# Substitutions in a nanobody designed against a peroxiredoxin

The target is a thioredoxin-dependent peroxiredoxin from a Thermoplasmata archaeon.

Target sequence: MVGAGQPAPDFQEKLQDGTSFRLSSLRGKPVVLYFYPKADTPGCTIEAKGFRDHYSEFQKAGVQIVGVSTDDCPDQQAFATKYGLPFPLVADHGKRVANAYGVLRPTGTAKRVTFFIDPDGAIAEVVDVSDAAQHVERARARYL

Starting nanobody, numbered sequentially along its chain: EVQLVESGGGLVQAGGSLRLSCVASGITSLSYEMAWYRQPPGNERDWVATIILSVPDYADSVKGRFTVSRDNAKNTLYLQMNSLEPEDTATYYCWDELYKIWGQGTLVTVSS

Co-folded model of the target and the binder:
């Protein structure tokens, strides 16, 4: 798993709506890159709703929220639509992003880990806890 | 090679409407962040609108009159321009933030 002080691995993947996203396009802005095991499961839903409920505050602070799971675009889109999620959900179906960050589990799903990435692209902090709500609270404490 | 081609420009009376299109080629999907800019005659390019996923943002001068949207299946970005004013006369360009490329532009002329 990559850690604090290392550059965040760059990637280009599709988002829930099938559009292309590259992490390095966010240089100049702090990024909350959060990994979750599977769209539309209880813990992942708590985490996504937490980021959604505070999204306007993060936008006002200039902080970018990006979610990643190994779900495909249709499943990520269904998740975003069902819960009104306004931020990018990376469809890492090829598992390349989860593997590059060292968070891919043997089950083929991502471990619940959040990376706080500085505007220069370096990882400033890693949140590796099982409690889904803590990822949102730690992001709020750091940036809001 | 990624290319953007704008269309839909033309001559229109003040108060009229136009819909601009920007078709992307050489890619399998649009970038998640796309934008419209415009260049009035003899001036620099000014930001008009940005769309990130489905969330638009607009310059104050066009809010309530212009709507940016996209059709990802057609790799096409749109700008619906309503209540056009002579001050909207410009060459309109689409911008792809991922590839850092401009289209060739489409001219909009609004006559009084």
């Amino acid at each position: 798993m990559v850690g604090a002080g290392q550059p965040a691995p760059d990637f280009q993947e599709k988002l829930q709506d099938g559009t292309s996203f590259r992490l390095s396009s966010l240089r100049g802005k702090p990024v909350v890159l959060y990994f979750y095991p599977k769209a539309d499961t209880p813990g992942c839903t708590i985490e996504a709703k937490g980021f959604r409920d505070h999204y306007s505050e993060f936008q006002k602070a200039g902080v970018q929220i990006v979610g990643v799971s190994t779900d495909d675009c249709p499943d990520q889109q269904a998740f975003a639509t069902k819960y009104g999620l306004p931020f990018p959900l990376v469809a890492d179906h090829g598992k390349r992003v989860a593997n590059a960050y060292g968070v891919l589990r043997p089950t083929g799903t991502a471990k619940r880990v959040t990376f706080f990435i500085d505007p220069d692209g370096a990882i400033a902090e890693v949140v590796d806890v099982s409690d889904a709500a803590q990822h949102v609270e730690r992001a709020r404490a750091r940036y809001l | 090679e990624v290319q953007l081609v704008e269309s839909g420009g033309g001559l229109v009376q003040a108060g009229g409407s136009l819909r601009l299109s920007c078709v992307a080629s050489g890619i399998t999907s649009l970038s998640y962040e796309m934008a419209w800019y415009r260049q009035p005659p003899g001036n620099e390019r000014d930001w008009v609108a940005t769309i990130i996923l489905s969330v638009p943002d607009y310059a104050d001068s066009v809010k309530g009159r212009f709507t940016v949207s996209r059709d990802n299946a057609k790799n096409t970005l749109y700008l619906q321009m309503n209540s056009l004013e002579p001050e909207d006369t410009a060459t309109y360009y689409c911008w792809d933030e991922l590839y850092k490329i401009w289209g060739q532009g489409t001219l909009v002329t609004v006559s009084s």

All structures and outcomes here are computed predictions, and none has been confirmed by experiment.

## The surface around target Leu15 and Phe21

Q: In the starting design, the first parent, Leu53 of CDR2 packs against target Leu15, Phe87 and Pro88. Would you expect L53T to help the binder engage the target?

A: No, it should hinder engagement severely. The variant has no reliable predicted placement on the target. Threonine is shorter and more polar than leucine, and probably covers this hydrophobic patch poorly.

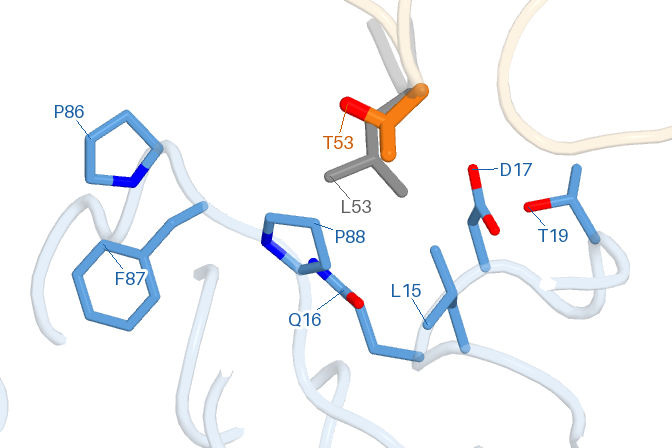
L53T near target Leu15, Phe87 and Pro88, with the old side chain in gray, the new one in orange and target residues in blue. Only one of the repeated predictions is pictured each time, with dashes for its possible hydrogen bonds; a bond that most other predictions lack is treated as absent in the text.

Q: Binder Leu98, in CDR3, rests on target Ser20 and Arg22, and its backbone hydrogen-bonds to Arg22. Does L98F strengthen, weaken or preserve binding?

A: It weakens binding greatly, by this estimate, and the modelled complex becomes uncertain. A rigid aromatic ring may be too bulky for the site.

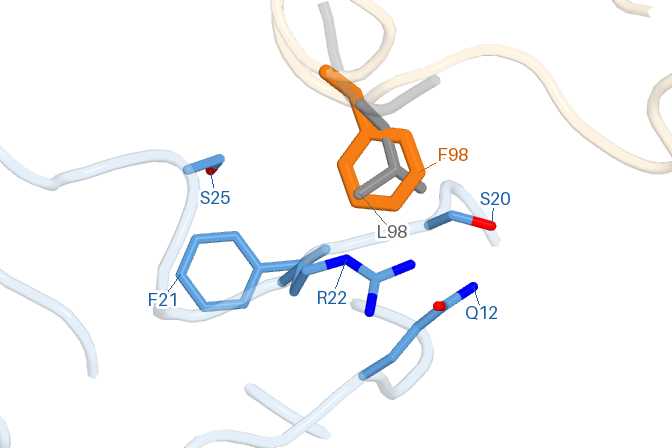
L98F beside target Ser20, Phe21 and Arg22.

Q: Tyr32, in CDR1, packs against target Leu15 and Phe21 and forms a backbone-to-backbone hydrogen bond with target Ser20. Would the binder bind better or worse after Y32W?

A: Better, in the prediction, and this variant becomes the parent. Trp32 keeps those contacts and also reaches target Leu26 and Pro88, although binder Leu53 loses touch with target Phe87. The broader indole ring probably buries more of the nonpolar surface.

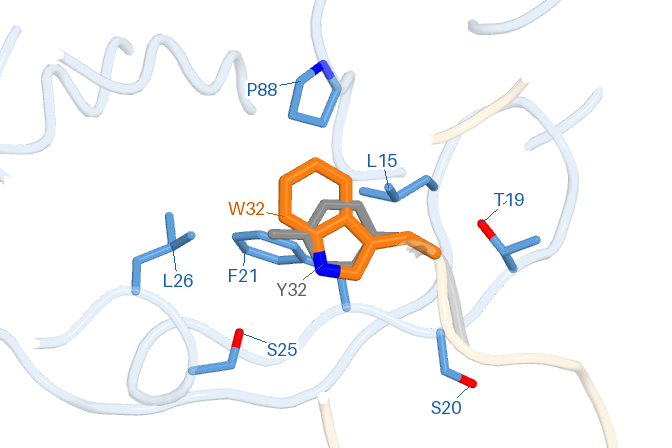
Y32W among target Leu15, Phe21, Leu26 and Pro88.

Q: Binder Leu98 still lies against target Ser20 and Arg22. Is it correct to say that an L98G variant outperforms the parent?

A: Not so; predicted binding is on par, and leucine stays. Gly98 only grazes target Arg22 and Ser25, and binder Ser29 loses its hydrogen bond to target Ser20. Since removing the side chain costs so little, leucine probably contributes little here.

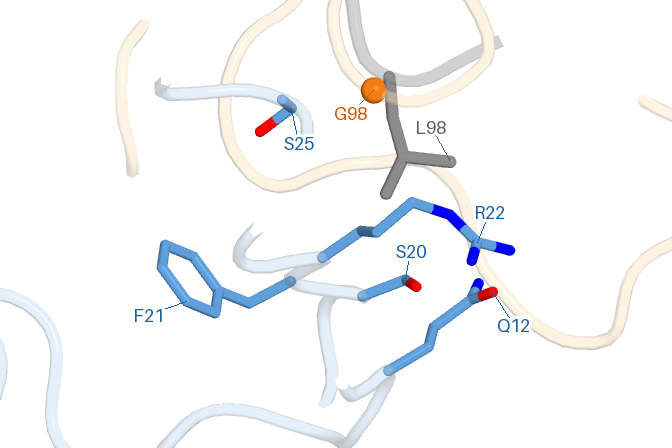
L98G near target Ser20, Arg22 and Ser25.

Q: Binder Leu53 now touches target Leu15 and Pro88. Does L53F damage the interface?

A: Yes, binding likely suffers. Phe53 keeps both contacts and adds target Gln16, Asp17 and Phe87. Binder Trp32 gains a hydrogen bond to target Ser25, and binder Leu98 reaches target Gln12, but Trp32 comes off target Pro88. The ring may disturb the tryptophan's fit, so that a wider footprint is no advantage.

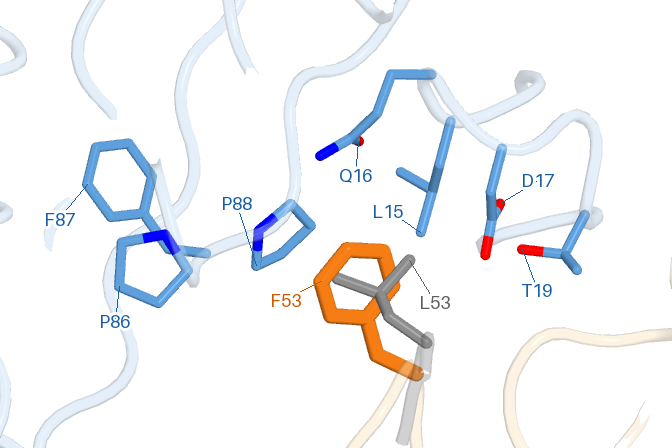
L53F with target Leu15, Gln16, Asp17, Phe87 and Pro88.

Q: With binder Leu53 still on target Leu15 and Pro88, would you expect L53M to help engagement?

A: No, predicted engagement seems unaffected, and the parent is kept. Met53 holds the same contacts and also touches target Asp17. Methionine is nonpolar, flexible and close to leucine in volume, which probably lets it fill the same space.

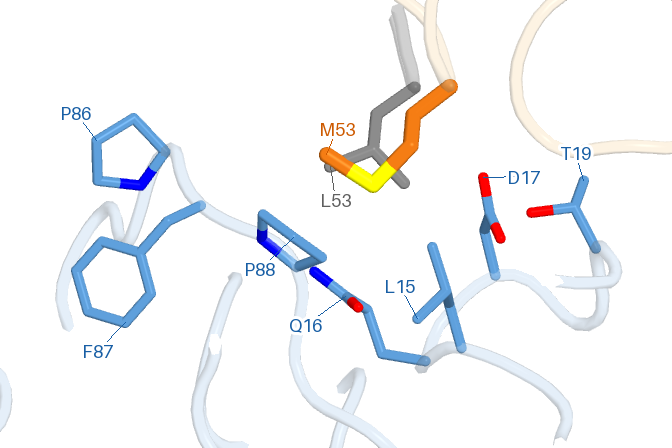
L53M next to target Leu15, Asp17 and Pro88.

## CDR3 beside target Arg22

Q: Binder Leu98 packs on target Ser20 and Arg22, with a backbone hydrogen bond to the latter. Now that the parent carries Trp32, does L98F strengthen, weaken or preserve binding?

A: It again weakens binding greatly, by this estimate. This time the model shows Phe98 against target Gln12, Phe21 and Arg22. The Ser20 contact and the backbone bond are gone, as is the hydrogen bond from binder Tyr99 to target Gln12. Accommodating the ring seems to push the loop out of its favored position.

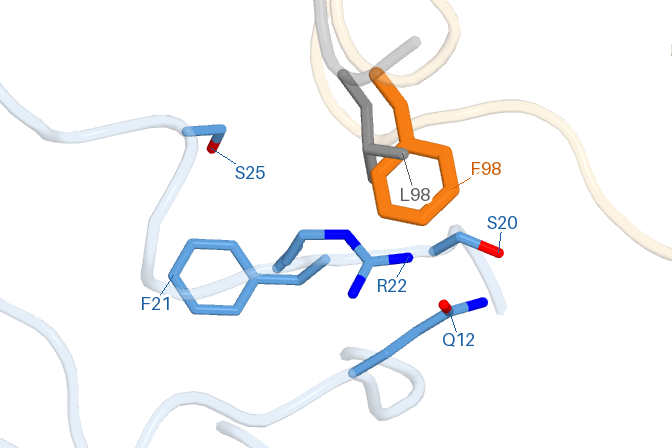
L98F among target Gln12, Ser20, Phe21 and Arg22.

Q: Starting from the same Leu98 contacts with target Ser20 and Arg22, would the binder bind better or worse after L98I?

A: Better, according to the model, so Ile98 joins the parent. It packs on target Ser20, Phe21 and Arg22, though without the backbone hydrogen bond, and binder Trp32 gains packing on target Ser20. Isoleucine has leucine's volume but branches nearer the backbone, a shape that probably fits this surface more closely.

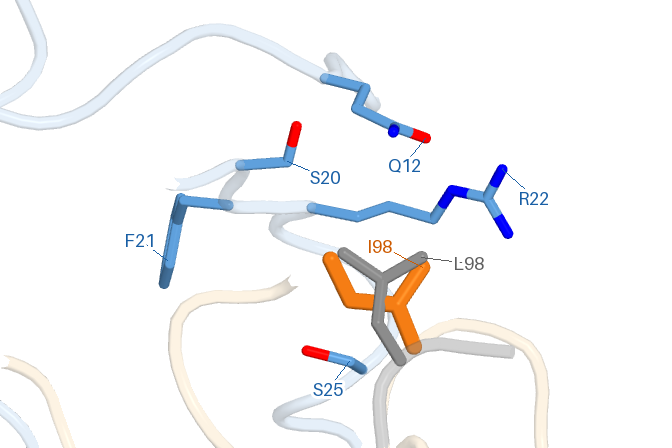
L98I against target Ser20, Phe21 and Arg22.

Q: Binder Ile98 lies across target Ser20, Phe21 and Arg22. Does an I98E variant outperform the parent?

A: No, it is predicted to underperform. Glu98 hydrogen-bonds to target Gln12, Ser20 and Arg22 and packs on Phe21 and Arg22. Binder Ser29 and Tyr99 gain packing on target Thr19 and Arg22, respectively. However, Ser29 loses its bond to target Ser20, while binder Trp32 and Leu53 leave target Leu26 and Pro88. The new polar bonds may not repay the lost packing and the cost of partly burying a charge.

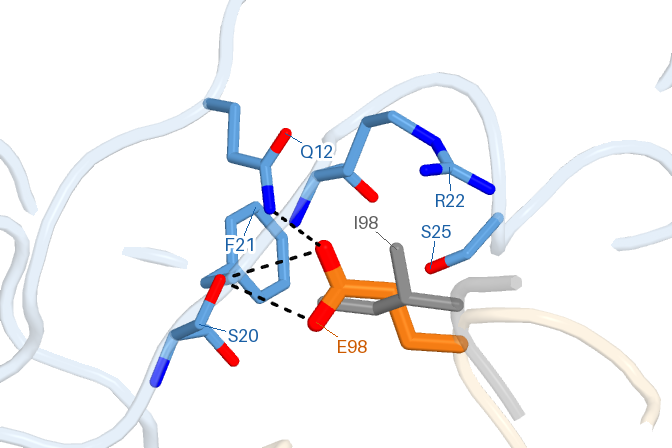
I98E beside target Gln12, Ser20, Phe21 and Arg22.

## CDR1 along the target strand

Q: Binder Ser29 makes a hydrogen bond with target Ser20. Does S29R damage the interface?

A: Yes, binding likely suffers badly, and no dependable binding mode emerges. Arginine is probably too long to reproduce serine's close-range bond, and it may crowd the strand.

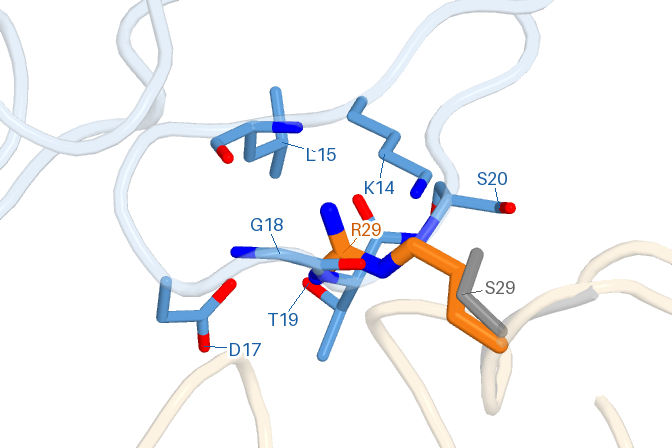
S29R, laid onto the parent's pose, near target Gly18, Thr19 and Ser20.

Q: Binder Ser31 only brushes target Thr19 and Ser20. Would you expect S31I to help engagement?

A: No, it should hinder engagement sharply; the model cannot place the variant with confidence. Ser31 sits between binder Leu30 and Trp32, whose backbones both pair with target Ser20, so a larger side chain may obstruct that close approach.

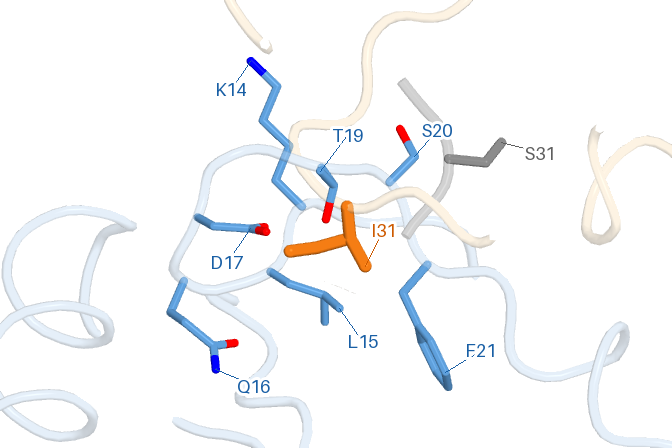
S31I, superimposed on the parent's pose, by target Leu15, Thr19 and Ser20.

Q: Given the same light contact of binder Ser31 with target Thr19 and Ser20, does S31D strengthen, weaken or preserve binding?

A: It weakens binding greatly, by this estimate, again leaving the placement uncertain. Aspartate is polar but still larger than serine, and its charge may be unwelcome near target Asp17.

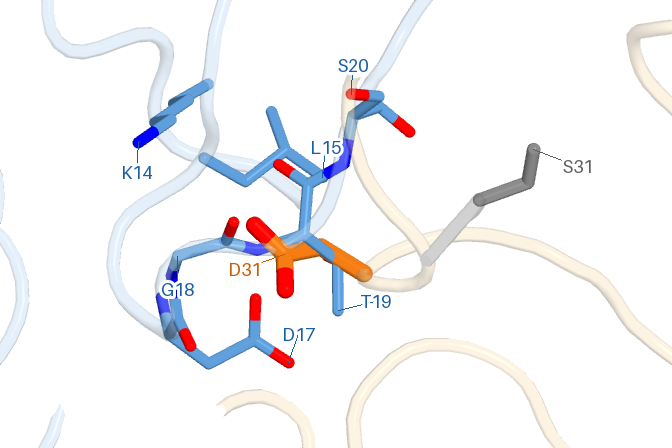
S31D, laid onto the parent's pose, near target Asp17, Thr19 and Ser20.

Q: Binder Trp32 covers target Leu15, Ser20, Phe21, Leu26 and Pro88, and its backbone pairs with Ser20. Would binding be better or worse after W32H?

A: Far worse, the prediction suggests, with no convincing complex. Histidine's small, polar ring probably cannot cover a hydrophobic patch that accepts tyrosine and favors tryptophan.

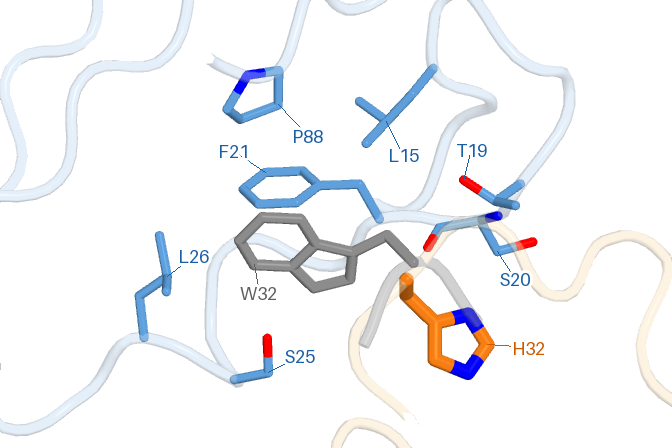
W32H, superimposed on the parent's pose, among target Leu15, Phe21, Leu26 and Pro88.

## Around target Ser25, Ser20 and Pro88

Q: Binder Glu97, in CDR3, makes only glancing contact with target Ser25. Is it correct to say that an E97Q variant outperforms the parent?

A: Correct; it does so in the model and becomes the new parent. Gln97 hydrogen-bonds to both the side chain and the backbone of target Ser25. Binder Lys100 also bonds to that backbone, while binder Trp32 gives up target Leu26. The likely reason is that an amide can donate a hydrogen bond to a backbone carbonyl, which a carboxylate cannot.

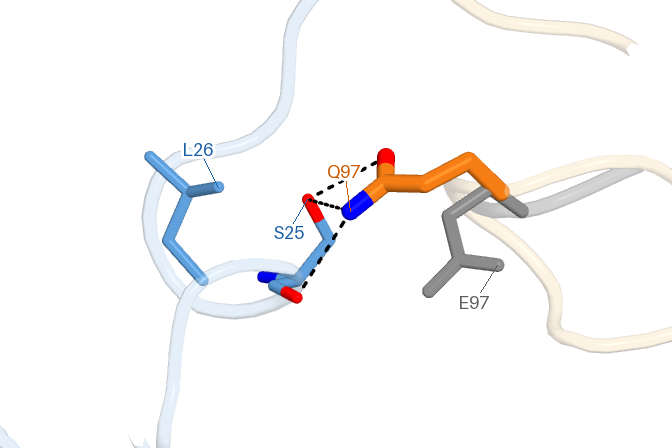
E97Q next to target Ser25 and Leu26.

Q: In this parent, binder Ser31 still just skims target Thr19 and Ser20. Does S31W damage the interface?

A: Yes, binding likely suffers heavily, and the predicted arrangement is unreliable. The indole probably has no room so near the paired backbones.

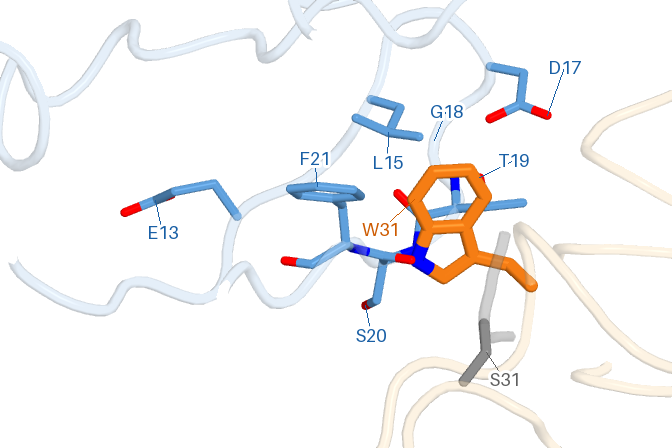
S31W, laid onto the parent's pose, near target Leu15, Thr19, Ser20 and Phe21.

Q: Would you expect S31T, at the same binder serine bordering target Thr19 and Ser20, to help engagement?

A: No, it should hinder engagement markedly. Thr31 touches those residues just as lightly, so its own contacts do not explain the drop. Elsewhere, binder Ser29 loses its bond to target Ser20, Trp32 stops packing on that residue, and binder Gln97 loses its bond to the target Ser25 backbone. Even an added methyl group seems enough to shift the binder.

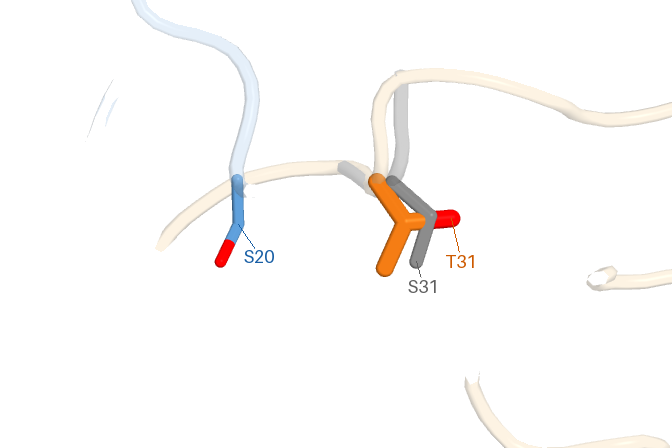
S31T beside target Ser20.

Q: Binder Leu30 meets the target through a backbone-to-backbone hydrogen bond with Ser20. Does L30F strengthen, weaken or preserve binding?

A: It weakens binding greatly, by this estimate, and yields no trustworthy complex. The contacts do not explain this, since phenylalanine offers the same backbone. The leucine side chain may help hold CDR1 in shape.

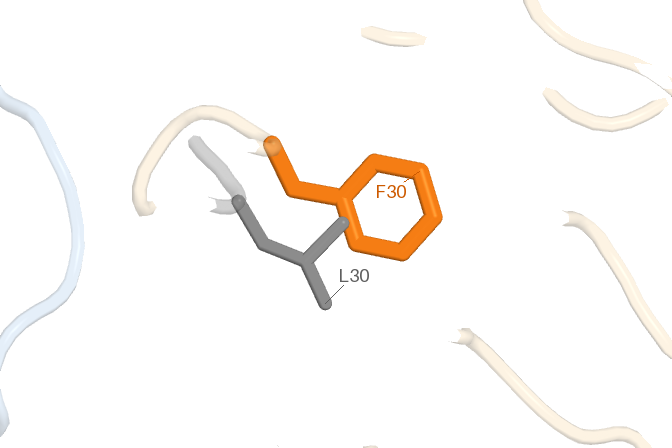
L30F laid onto the parent's pose, with no target residue close enough to be drawn.

Q: Binder Leu53 continues to rest on target Leu15 and Pro88. Would binding be better or worse after L53K?

A: Much worse, in the prediction, and the binder's position is left in doubt. Lysine is long and flexible, like the tolerated methionine, so its charge on a nonpolar patch is the likely problem.

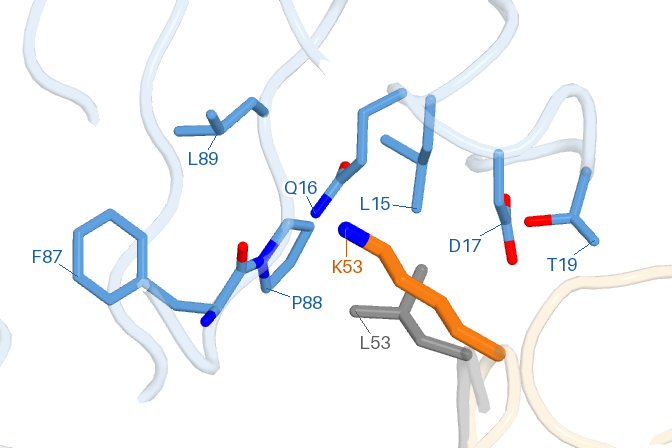
L53K, superimposed on the parent's pose, near target Leu15, Phe87 and Pro88.

## What this target wants from a binder

The best design carries the substitutions Y32W, L98I and E97Q. Its interface is modelled with confidence, and it is predicted to bind far better than the starting design.

Final sequence: EVQLVESGGGLVQAGGSLRLSCVASGITSLSWEMAWYRQPPGNERDWVATIILSVPDYADSVKGRFTVSRDNAKNTLYLQMNSLEPEDTATYYCWDQIYKIWGQGTLVTVSS

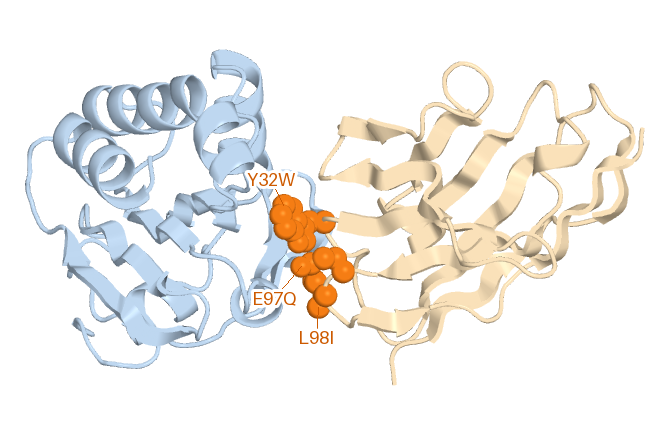
The whole final complex, with the target in pale blue, the binder in pale orange and the side chains that differ from the start as orange spheres.

The predictions favor a close fit between CDR1 and the target strand around Ser20. The backbones of binder Leu30 and Trp32 pair with that residue, while binder Ser29 bonds to it and to the target Gly18 backbone. Framework Asn72 adds a bond to the target Asp17 backbone. Ser29, Leu30 and Ser31 are best left alone, as every larger replacement tried scores far worse in predicted binding.

On the hydrophobic patch of target Leu15, Phe21 and Pro88, the models prefer a large aromatic at binder position 32, tryptophan rather than tyrosine or histidine. Position 53 wants a medium-sized nonpolar side chain, leucine or methionine. A ring there costs something, and threonine or lysine costs much more.

In CDR3, the predictions favor isoleucine at position 98, against target Ser20, Phe21 and Arg22, and argue against phenylalanine or glutamate. Binder Tyr99 bonds to target Gln12 and packs on Arg22. Position 97 prefers a neutral amide that can join binder Lys100 in bonding to target Ser25. Throughout, the models favor side chains that fit without disturbing their neighbors over those that merely add contacts.